# Mutations in a minibinder against RsfS

The binder covers a stretch of beta sheet on the ribosomal silencing factor RsfS from Pseudomonadota, along with neighbouring loops and helices. This surface mixes aromatic and aliphatic side chains with charged ones.

Target sequence: MQAENLVKIVQDVLEERKGQRITTLDVQGKTSFTDYMVLVTGTSDRHLKSLCDYVSEKVKESGFKPLGREGDLGSDWILLDLGDVIVHAMTAQAREFYQLEKLWSVDRPKEIEQATA

Starting binder, 94 residues: HLTKKQVKERVQQFKQLALLFSAPFKWKMKIIARANGGSEEFIKEINAATDKITKEFAKDVEKNGKTYEEMQELFDKYLDKLRELAAKVKEALQ

Folding the sequences together gives this model.
């Protein structure tokens, strides 16, 4: 319950702050270190930092303290650790290089089902 | 049913997905180790073990991943190995 609440807060902030291609992976039962991963694409290293800063501020306002982050200004991939939720903020170039949009099918039905719905 | 090109693309996607999991795994293990008296050398060992498991998955999926379902099963086993490593790390720090 709290993890899903945290995911919703993260998703809402990322949408408000113009994060692109926001994708949530439910990894409960797949790993011991988190419950959800939220992927977001930003337009620049500054935008990645801004997205992570806004998420951090909003979760603090909701009574949760972020555990830390890896990556800073100048990074094309920032990892924000919120405990039960990990945020992966990446530039479009980094995300396209890793072809991460096609990875949605690892935890969910194939993207083909989404395209036809 | 995948073509040879589609198999290669999917294999690359799974190898890249492993990075999506191994990076935060290393981050989390580092935090846990530092909080529980683990040395920097122990952290280097954890990183090396994680990299070894990840490299073995990359080889497995290239060699044995012929269908999407087979690649997904290999990936789930990879995640099981990370879980096992995490348990060993936590036990060693007690």
């Amino acid at each position: 319950m709290q993890a899903e609440n945290l995911v919703k807060i993260v998703q809402d902030v990322l949408e408000e702050r113009k994060g692109q291609r926001i994708t949530t992976l439910d990894v409960q039962g797949k790993t011991s270190f988190t419950d959800y991963m939220v992927l977001v694409t930003g337009t620049s290293d500054r935008h990645l930092k801004s997205l992570c800063d806004y998420v951090s501020e909003k979760v603090k306002e909701s009574g949760f303290k972020p555990l830390g982050r890896e990556g800073d200004l100048g990074s094309d991939w920032i990892l924000l650790d919120l405990g039960d939720v990990i945020v992966h903020a990446m530039t479009a170039q980094a995300r396209e290089f890793y072809q991460l949009e096609k990875l949605w099918s690892v935890d969910r039905p194939k993207e083909i089902e989404q395209a036809t719905a | 049913h995948l073509t040879k090109k589609q198999v290669k693309e999917r294999v690359q996607q799974f190898k890249q997905l492993a990075l999506l999991f191994s990076a935060p795994f290393k981050w989390k293990m580092k935090i846990i180790a530092r909080a529980n008296g683990g040395s920097e050398e122990f952290i280097k060992e954890i990183n090396a073990a994680t990299d070894k498991i990840t490299k073995e998955f990359a080889k497995d999926v290239e060699k044995n991943g012929k269908t999407y379902e087979e690649m997904q099963e290999l990936f789930d086993k990879y995640l099981d190995k990370l879980r096992e490593l995490a348990a060993k790390v936590k036990e060693a720090l007690q």

All structures and binding outcomes here are computer predictions, and none is a measurement. At the start, the binder touches the target mainly through helix 1, with some contact from helix 3. Each mutant is made from the running best and compared with it, and mutations always refer to the binder.

1. Q: True or false: relative to the starting design, L20S is predicted to favor binding. A: False; it is predicted to disfavor binding strongly. Binder Leu20, in helix 1, rests against target Trp77 and His88. With serine, the binder has no reliable placement, probably because a short, polar side chain cannot cover those rings. The start remains the running best.

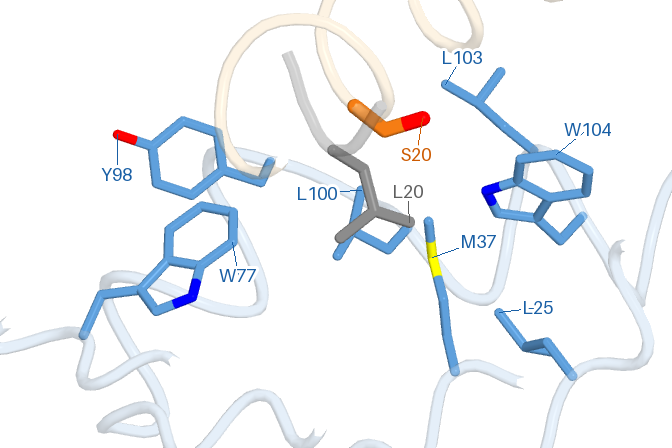
L20S near target Met37, Trp77 and Leu100, with the old side chain gray, the new one orange and target residues blue. In every panel, a dashed line is a polar contact in that particular model; a bond that most other predictions lack is treated as absent in the text.

2. Q: Is L19Y/L20V/F21Y/K28E predicted to strengthen or weaken binding? A: Predicted to weaken it greatly. In helix 1, binder Leu19 has no stable partner, but Leu20 meets target Trp77 and His88, Phe21 meets target Phe33 and Met37, and Lys28 also lies against that Phe33. The mutant finds no convincing fit and is dropped, with no single mutation identifiable as the cause.

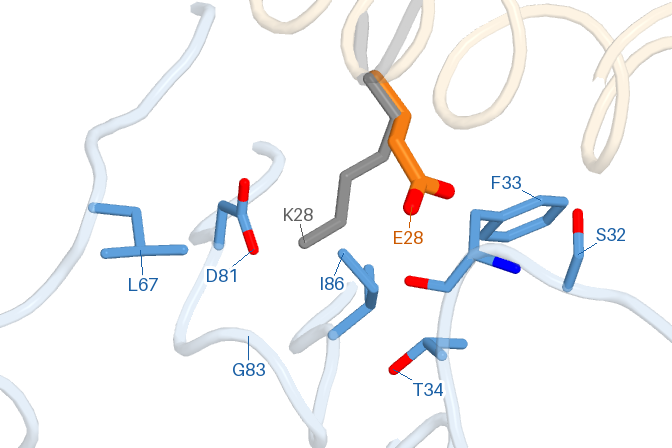
K28E laid onto the earlier pose, beside target Phe33, Asp81 and Gly83.

3. Q: Is F21W likely to harm binding? A: Yes, it is predicted to be very harmful. Binder Phe21 sits against target Phe33 and Met37, and tryptophan leaves the docking uncertain. Its double ring may be too large for this hydrophobic patch, so phenylalanine stays.

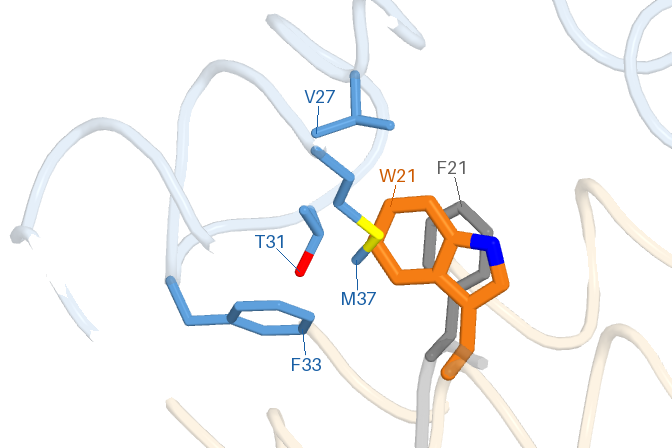
F21W laid onto the earlier pose, among target Val27, Thr31, Phe33 and Met37.

4. Q: True or false: P24W is expected to favor binding. A: False; a large loss is expected. Binder Pro24, in helix 1, nestles against target Phe33, Leu79 and Ile86. Tryptophan yields no dependable complex, which suggests that the helix lies too close to the target here for a bulky ring. The mutation is discarded.

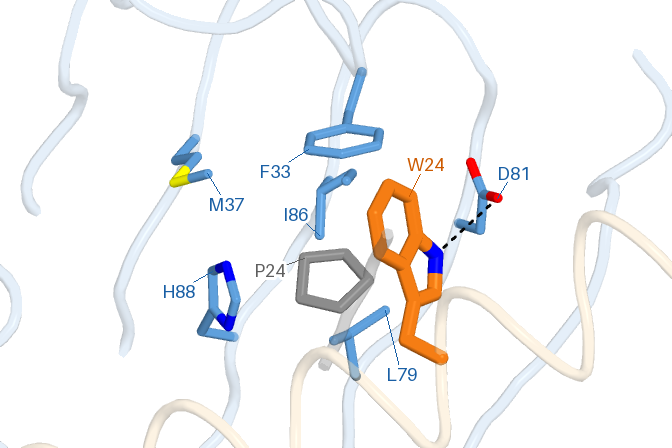
P24W with target Phe33, Leu79, Ile86 and His88.

5. Q: Is W27L predicted to strengthen or weaken binding? A: Predicted to strengthen it greatly. Binder Trp27, in helix 1, spans target Gly68, Arg69, Glu70, Leu79 and Asp81, and leucine keeps all but Gly68. The binder also shifts: its Phe21 reaches target Thr31, its Lys28 hydrogen-bonds to the backbone of target Phe33, and its Lys30 forms a salt bridge with target Glu70. The smaller hydrophobic side chain may let the helix settle better against the sheet. This becomes the running best.

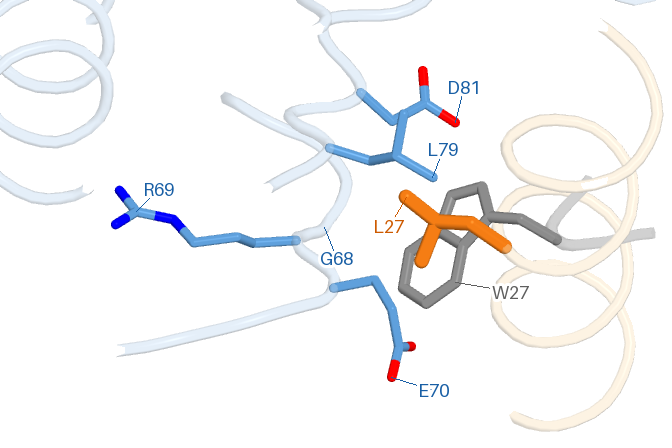
W27L with target Gly68, Arg69, Glu70, Leu79 and Asp81.

6. Q: Is L20N likely to harm binding? A: Yes, the predicted harm is large. Binder Leu20 now touches target Leu39 and His88, and asparagine leaves no trustworthy arrangement. Asparagine is close to leucine in size, so this result, together with serine's, points to a need for hydrophobicity. Leucine stays.

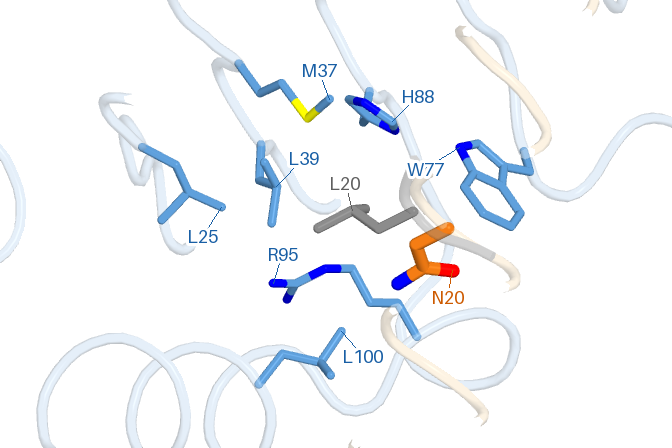
L20N laid onto the earlier pose, near target Leu39, Trp77 and His88.

7. Q: True or false: L19E/F25Y/L27D/K28T is predicted to favor binding. A: False; predicted binding falls steeply, with no settled placement. In the running best, binder Leu19 grazes target Trp77, Phe25 leans on target Phe33, Leu27 lies by target Glu70 and Asp81, and Lys28 forms a salt bridge with that same Asp81. Adding an acid there while removing the lysine could cause repulsion, though the mutations are not tested separately. None is kept.

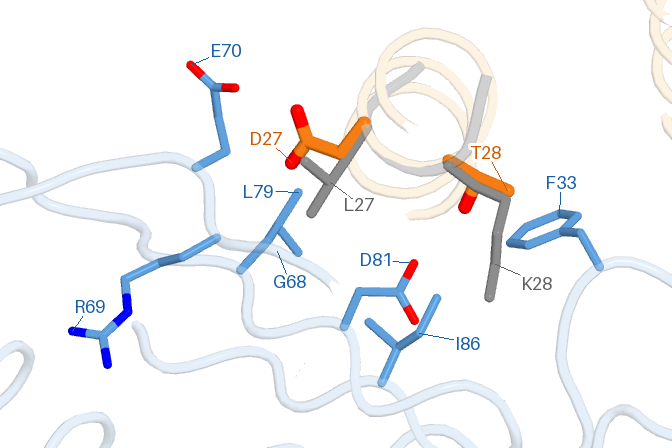
L27D/K28T laid onto the earlier pose, with target Phe33, Glu70 and Asp81.

8. Q: Is D76E predicted to strengthen or weaken binding? A: Predicted to weaken it. Binder Asp76, in helix 3, forms a salt bridge with target Lys30, which glutamate only brushes. Binder Leu27 also loses target Leu79, and binder Ile31 loses target Gly68. The charge is unchanged, so the extra length may spoil the geometry. Aspartate stays.

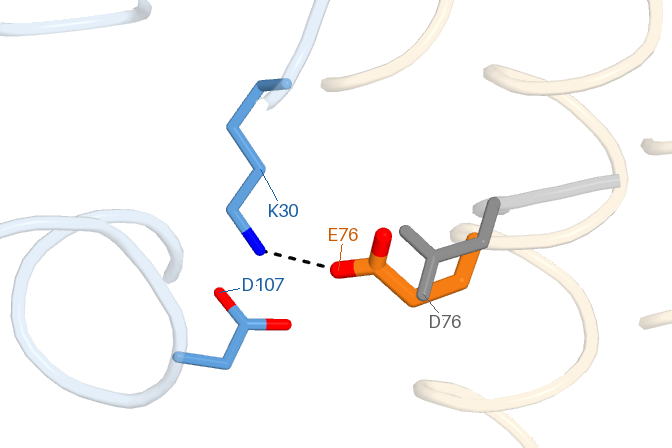
D76E with target Lys30 and Asp107.

9. Q: Is R83N likely to harm binding? A: No, it is predicted to help. In the running best, binder Arg83 of helix 3 only skims the target loop of Lys30, Thr31 and Ser32. Asparagine hydrogen-bonds to the backbone of Lys30 and Ser32, also bonds to the Ser32 side chain, and rests on Thr31, which binder Leu79 now touches too. A short amide seems well matched to this loop's polar groups. R83N is carried forward.

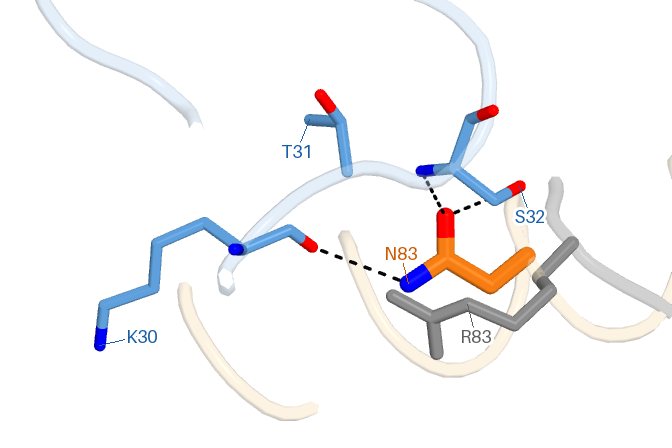
R83N with target Lys30, Thr31 and Ser32.

10. Q: True or false: I31H is expected to favor binding. A: False; it is expected to disfavor binding strongly. Binder Ile31, in helix 1, covers target Leu67, Gly68 and Asp81, while histidine keeps only Leu67. Binder Leu27 loses target Leu79, although binder Gln13 gains a hydrogen bond to target Gln99. A flat, polar ring probably fits here less well than a branched hydrocarbon. Isoleucine stays.

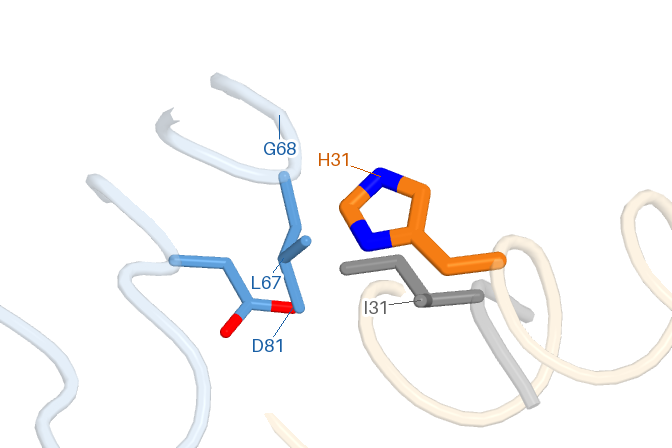
I31H with target Leu67, Gly68 and Asp81.

11. Q: Is L19N/F21A/K28L/Y68L predicted to strengthen or weaken binding? A: Predicted to weaken it greatly, leaving no credible docking. Binder Leu19 and helix 3's Tyr68 have little contact to lose. Binder Phe21, however, touches target Val27, Thr31 and Met37, and binder Lys28 pairs with target Asp81 and bonds to the backbone of target Phe33 and Gly83. Losing the ring and the charge plausibly matters, but the blame cannot be divided. The mutant is dropped.

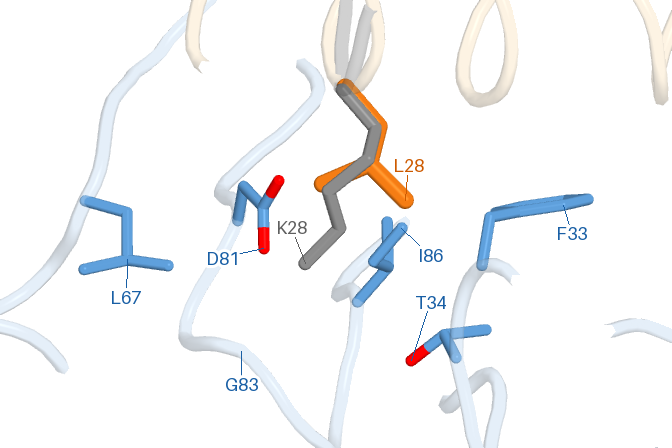
K28L laid onto the earlier pose, near target Phe33, Asp81 and Gly83.

12. Q: Is L19V likely to harm binding? A: No, it is predicted to be neutral. Binder Leu19 lightly touches target Trp77 and Tyr98, and valine sits against both more fully. The added contact brings no evident advantage, so the running best is unchanged.

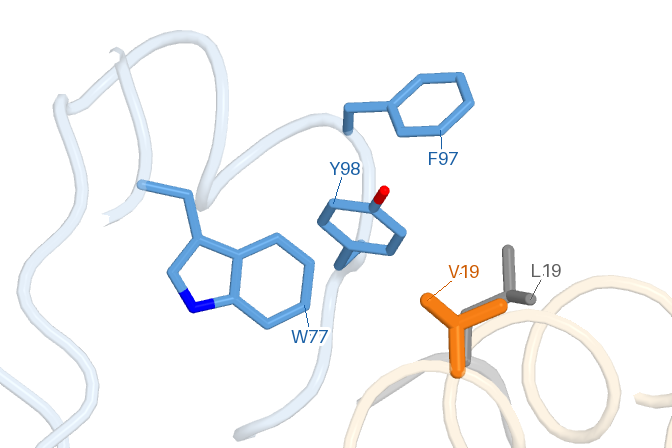
L19V with target Trp77, Phe97 and Tyr98.

13. Q: True or false: R10L is predicted to favor binding. A: False; predicted binding is essentially unaffected. Binder Arg10, in helix 1, lies near the like charge of target Lys102 in the starting design, but has no lasting contact in the running best. Leucine has none either, and this mutant is not adopted.

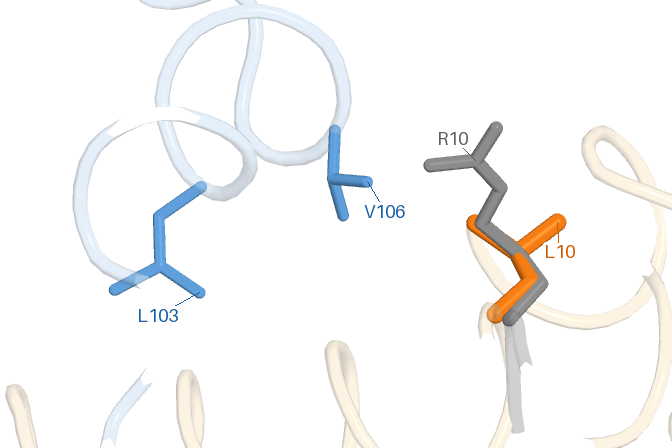
R10L with target Leu103 and Val106.

14. Q: Is R10L/Q16G/A23R/P24A predicted to strengthen or weaken binding? A: Predicted to strengthen it. Along helix 1, binder Leu10 makes no stable contact, and Gly16, like the glutamine it replaces, only grazes the target. Binder Arg23 keeps alanine's contact with target Trp77, adds target Leu79 and forms a salt bridge with target Glu70. Binder Ala24 keeps target Phe33 and Ile86, trading Leu79 and His88 for Met37. Elsewhere, binder Leu19, Leu20 and Tyr68 gain packing against target Trp77, Met37 and Pro109, respectively. The salt bridge may help, as may replacing a proline within a helix, but neither is isolated. All four mutations enter the running best.

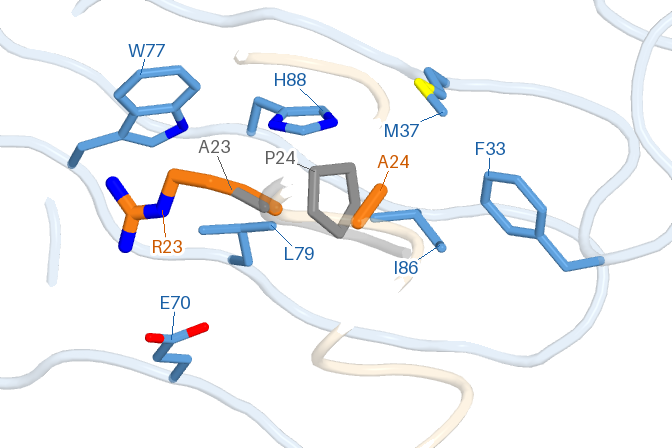
A23R/P24A with target Phe33, Met37, Glu70, Trp77 and Ile86.

15. Q: Is L19A likely to harm binding? A: No, the expected effect is neutral. Binder Leu19 now lies against target Trp77 and Tyr98. Alanine keeps only Tyr98, and binder Leu20 loses target Leu100. As with valine, size seems to matter little here. The running best keeps leucine.

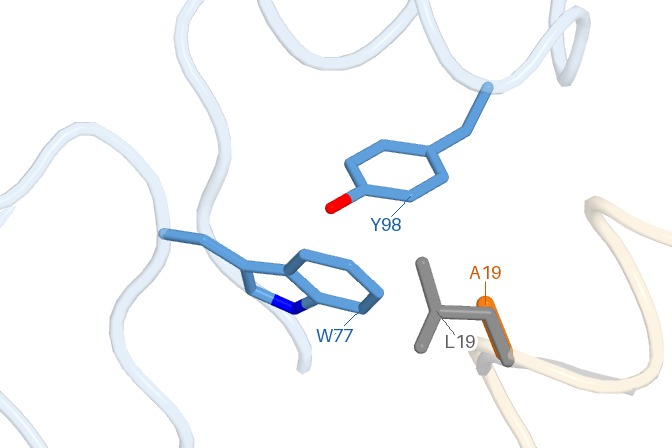
L19A with target Trp77 and Tyr98.

16. Q: True or false: Q13S is expected to favor binding. A: False; computed binding hardly changes. Binder Gln13, in helix 1, rests on target Lys102. Serine instead touches target Leu103 and hydrogen-bonds to the backbone of target Gln99, while binder Leu20 loses target Leu100. The gains and losses may cancel, and glutamine stays.

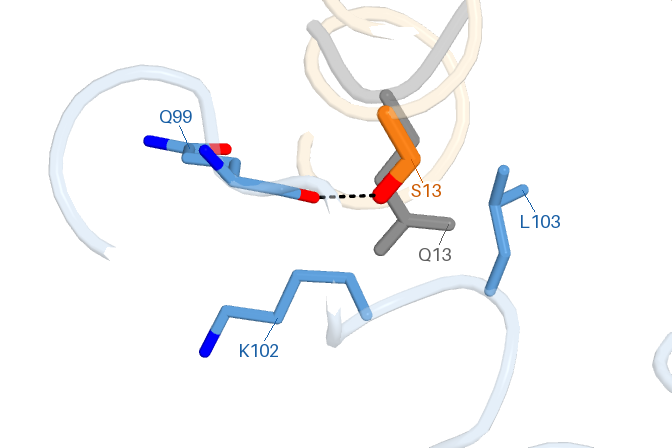
Q13S with target Gln99, Lys102 and Leu103.

17. Q: Is A24Y predicted to strengthen or weaken binding? A: Predicted to weaken it greatly. Binder Ala24 fits against target Phe33, Met37 and Ile86. Tyrosine swaps Met37 for target Leu79 and bonds to the Phe33 backbone, but the binder moves. Its Phe21 gains target Leu100 and Trp104 and its Tyr68 gains target Lys102, while its Leu19 loses target Trp77 and Tyr98 and its Leu20 loses target Met37. As with tryptophan here, bulk probably unseats the helix. Alanine stays.

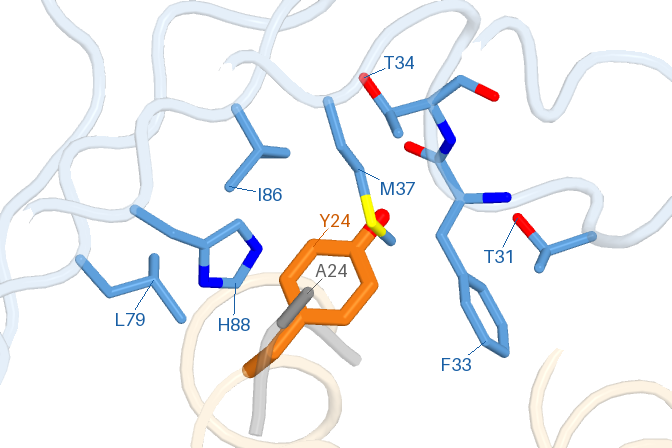
A24Y with target Phe33, Met37, Leu79 and Ile86.

18. Q: Is L17F likely to harm binding? A: No, it is modelled as neutral. Binder Leu17, in helix 1, just reaches target Leu100, Leu103 and Val106. Phenylalanine settles against target Leu103 and Trp104, but binder Tyr68 loses target Pro109, perhaps offsetting the gain. Leucine is retained.

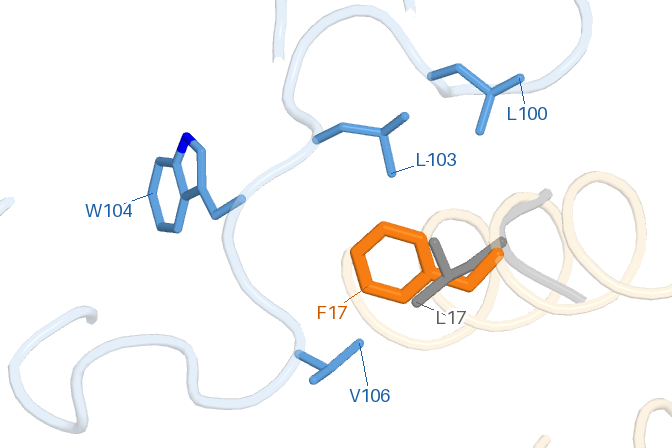
L17F with target Leu100, Leu103, Trp104 and Val106.

19. Q: True or false: F21I is predicted to favor binding. A: False; it is predicted to disfavor binding. Binder Phe21 contacts target Val27, Thr31 and Met37, whereas isoleucine contacts target Phe33 and Met37. Binder Leu20 and Ala24 both lose that methionine, and binder Asn83 no longer packs against target Ser32. Since tryptophan also fares badly, the site appears to select for shape as well as hydrophobicity. Phenylalanine stays.

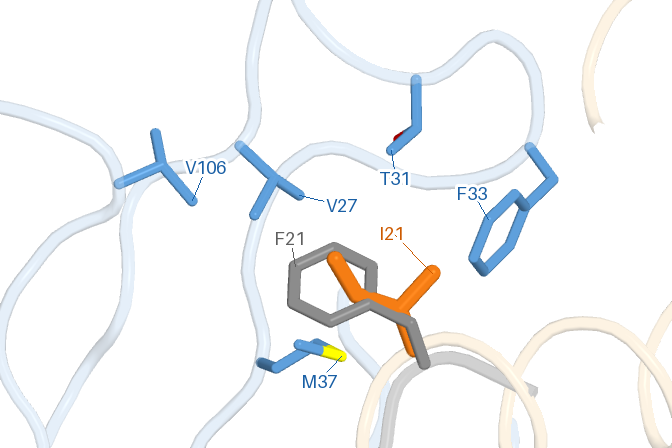
F21I with target Val27, Thr31, Phe33 and Met37.

The best design overall carries R10L/Q16G/A23R/P24A/W27L/R83N. Its predicted binding is far better than the start's, and its interface is modelled with confidence.

Final sequence: HLTKKQVKELVQQFKGLALLFSRAFKLKMKIIARANGGSEEFIKEINAATDKITKEFAKDVEKNGKTYEEMQELFDKYLDKLNELAAKVKEALQ

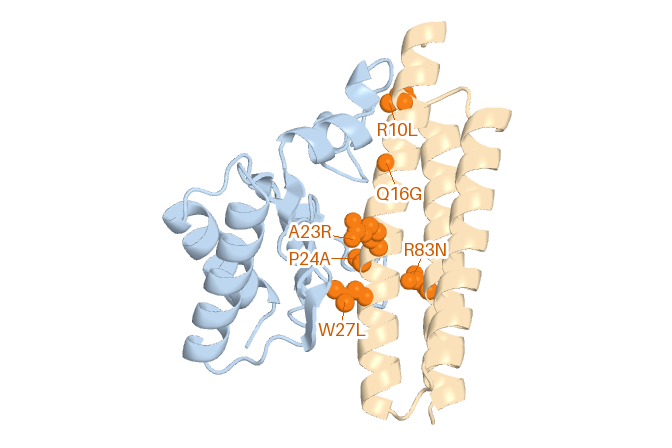
The whole final complex, with the target pale blue, the binder pale orange and side chains that differ from the start as orange spheres.

The predictions favor a binder whose helix 1 presents a closely fitted hydrophobic face to RsfS. That means leucine at binder position 20, against target Met37, Leu39, Trp77 and His88; phenylalanine at 21, against target Val27, Thr31 and Met37; and a small residue at 24, beside target Phe33 and Ile86. Further along, they prefer leucine to tryptophan at 27 and isoleucine to histidine at 31.

Around that face, they favor short polar side chains in helix 3: binder Asn83 for the target loop from Lys30 to Ser32, and aspartate over glutamate at 76. Binder Arg23 and Lys28 complement target Glu70 and Asp81, although both positions change only alongside others. Binder positions 10, 13, 17 and 19 tolerate the single mutations tried. The predictions argue against polar residues at 20, large aromatics at 24, and either tryptophan or isoleucine at 21.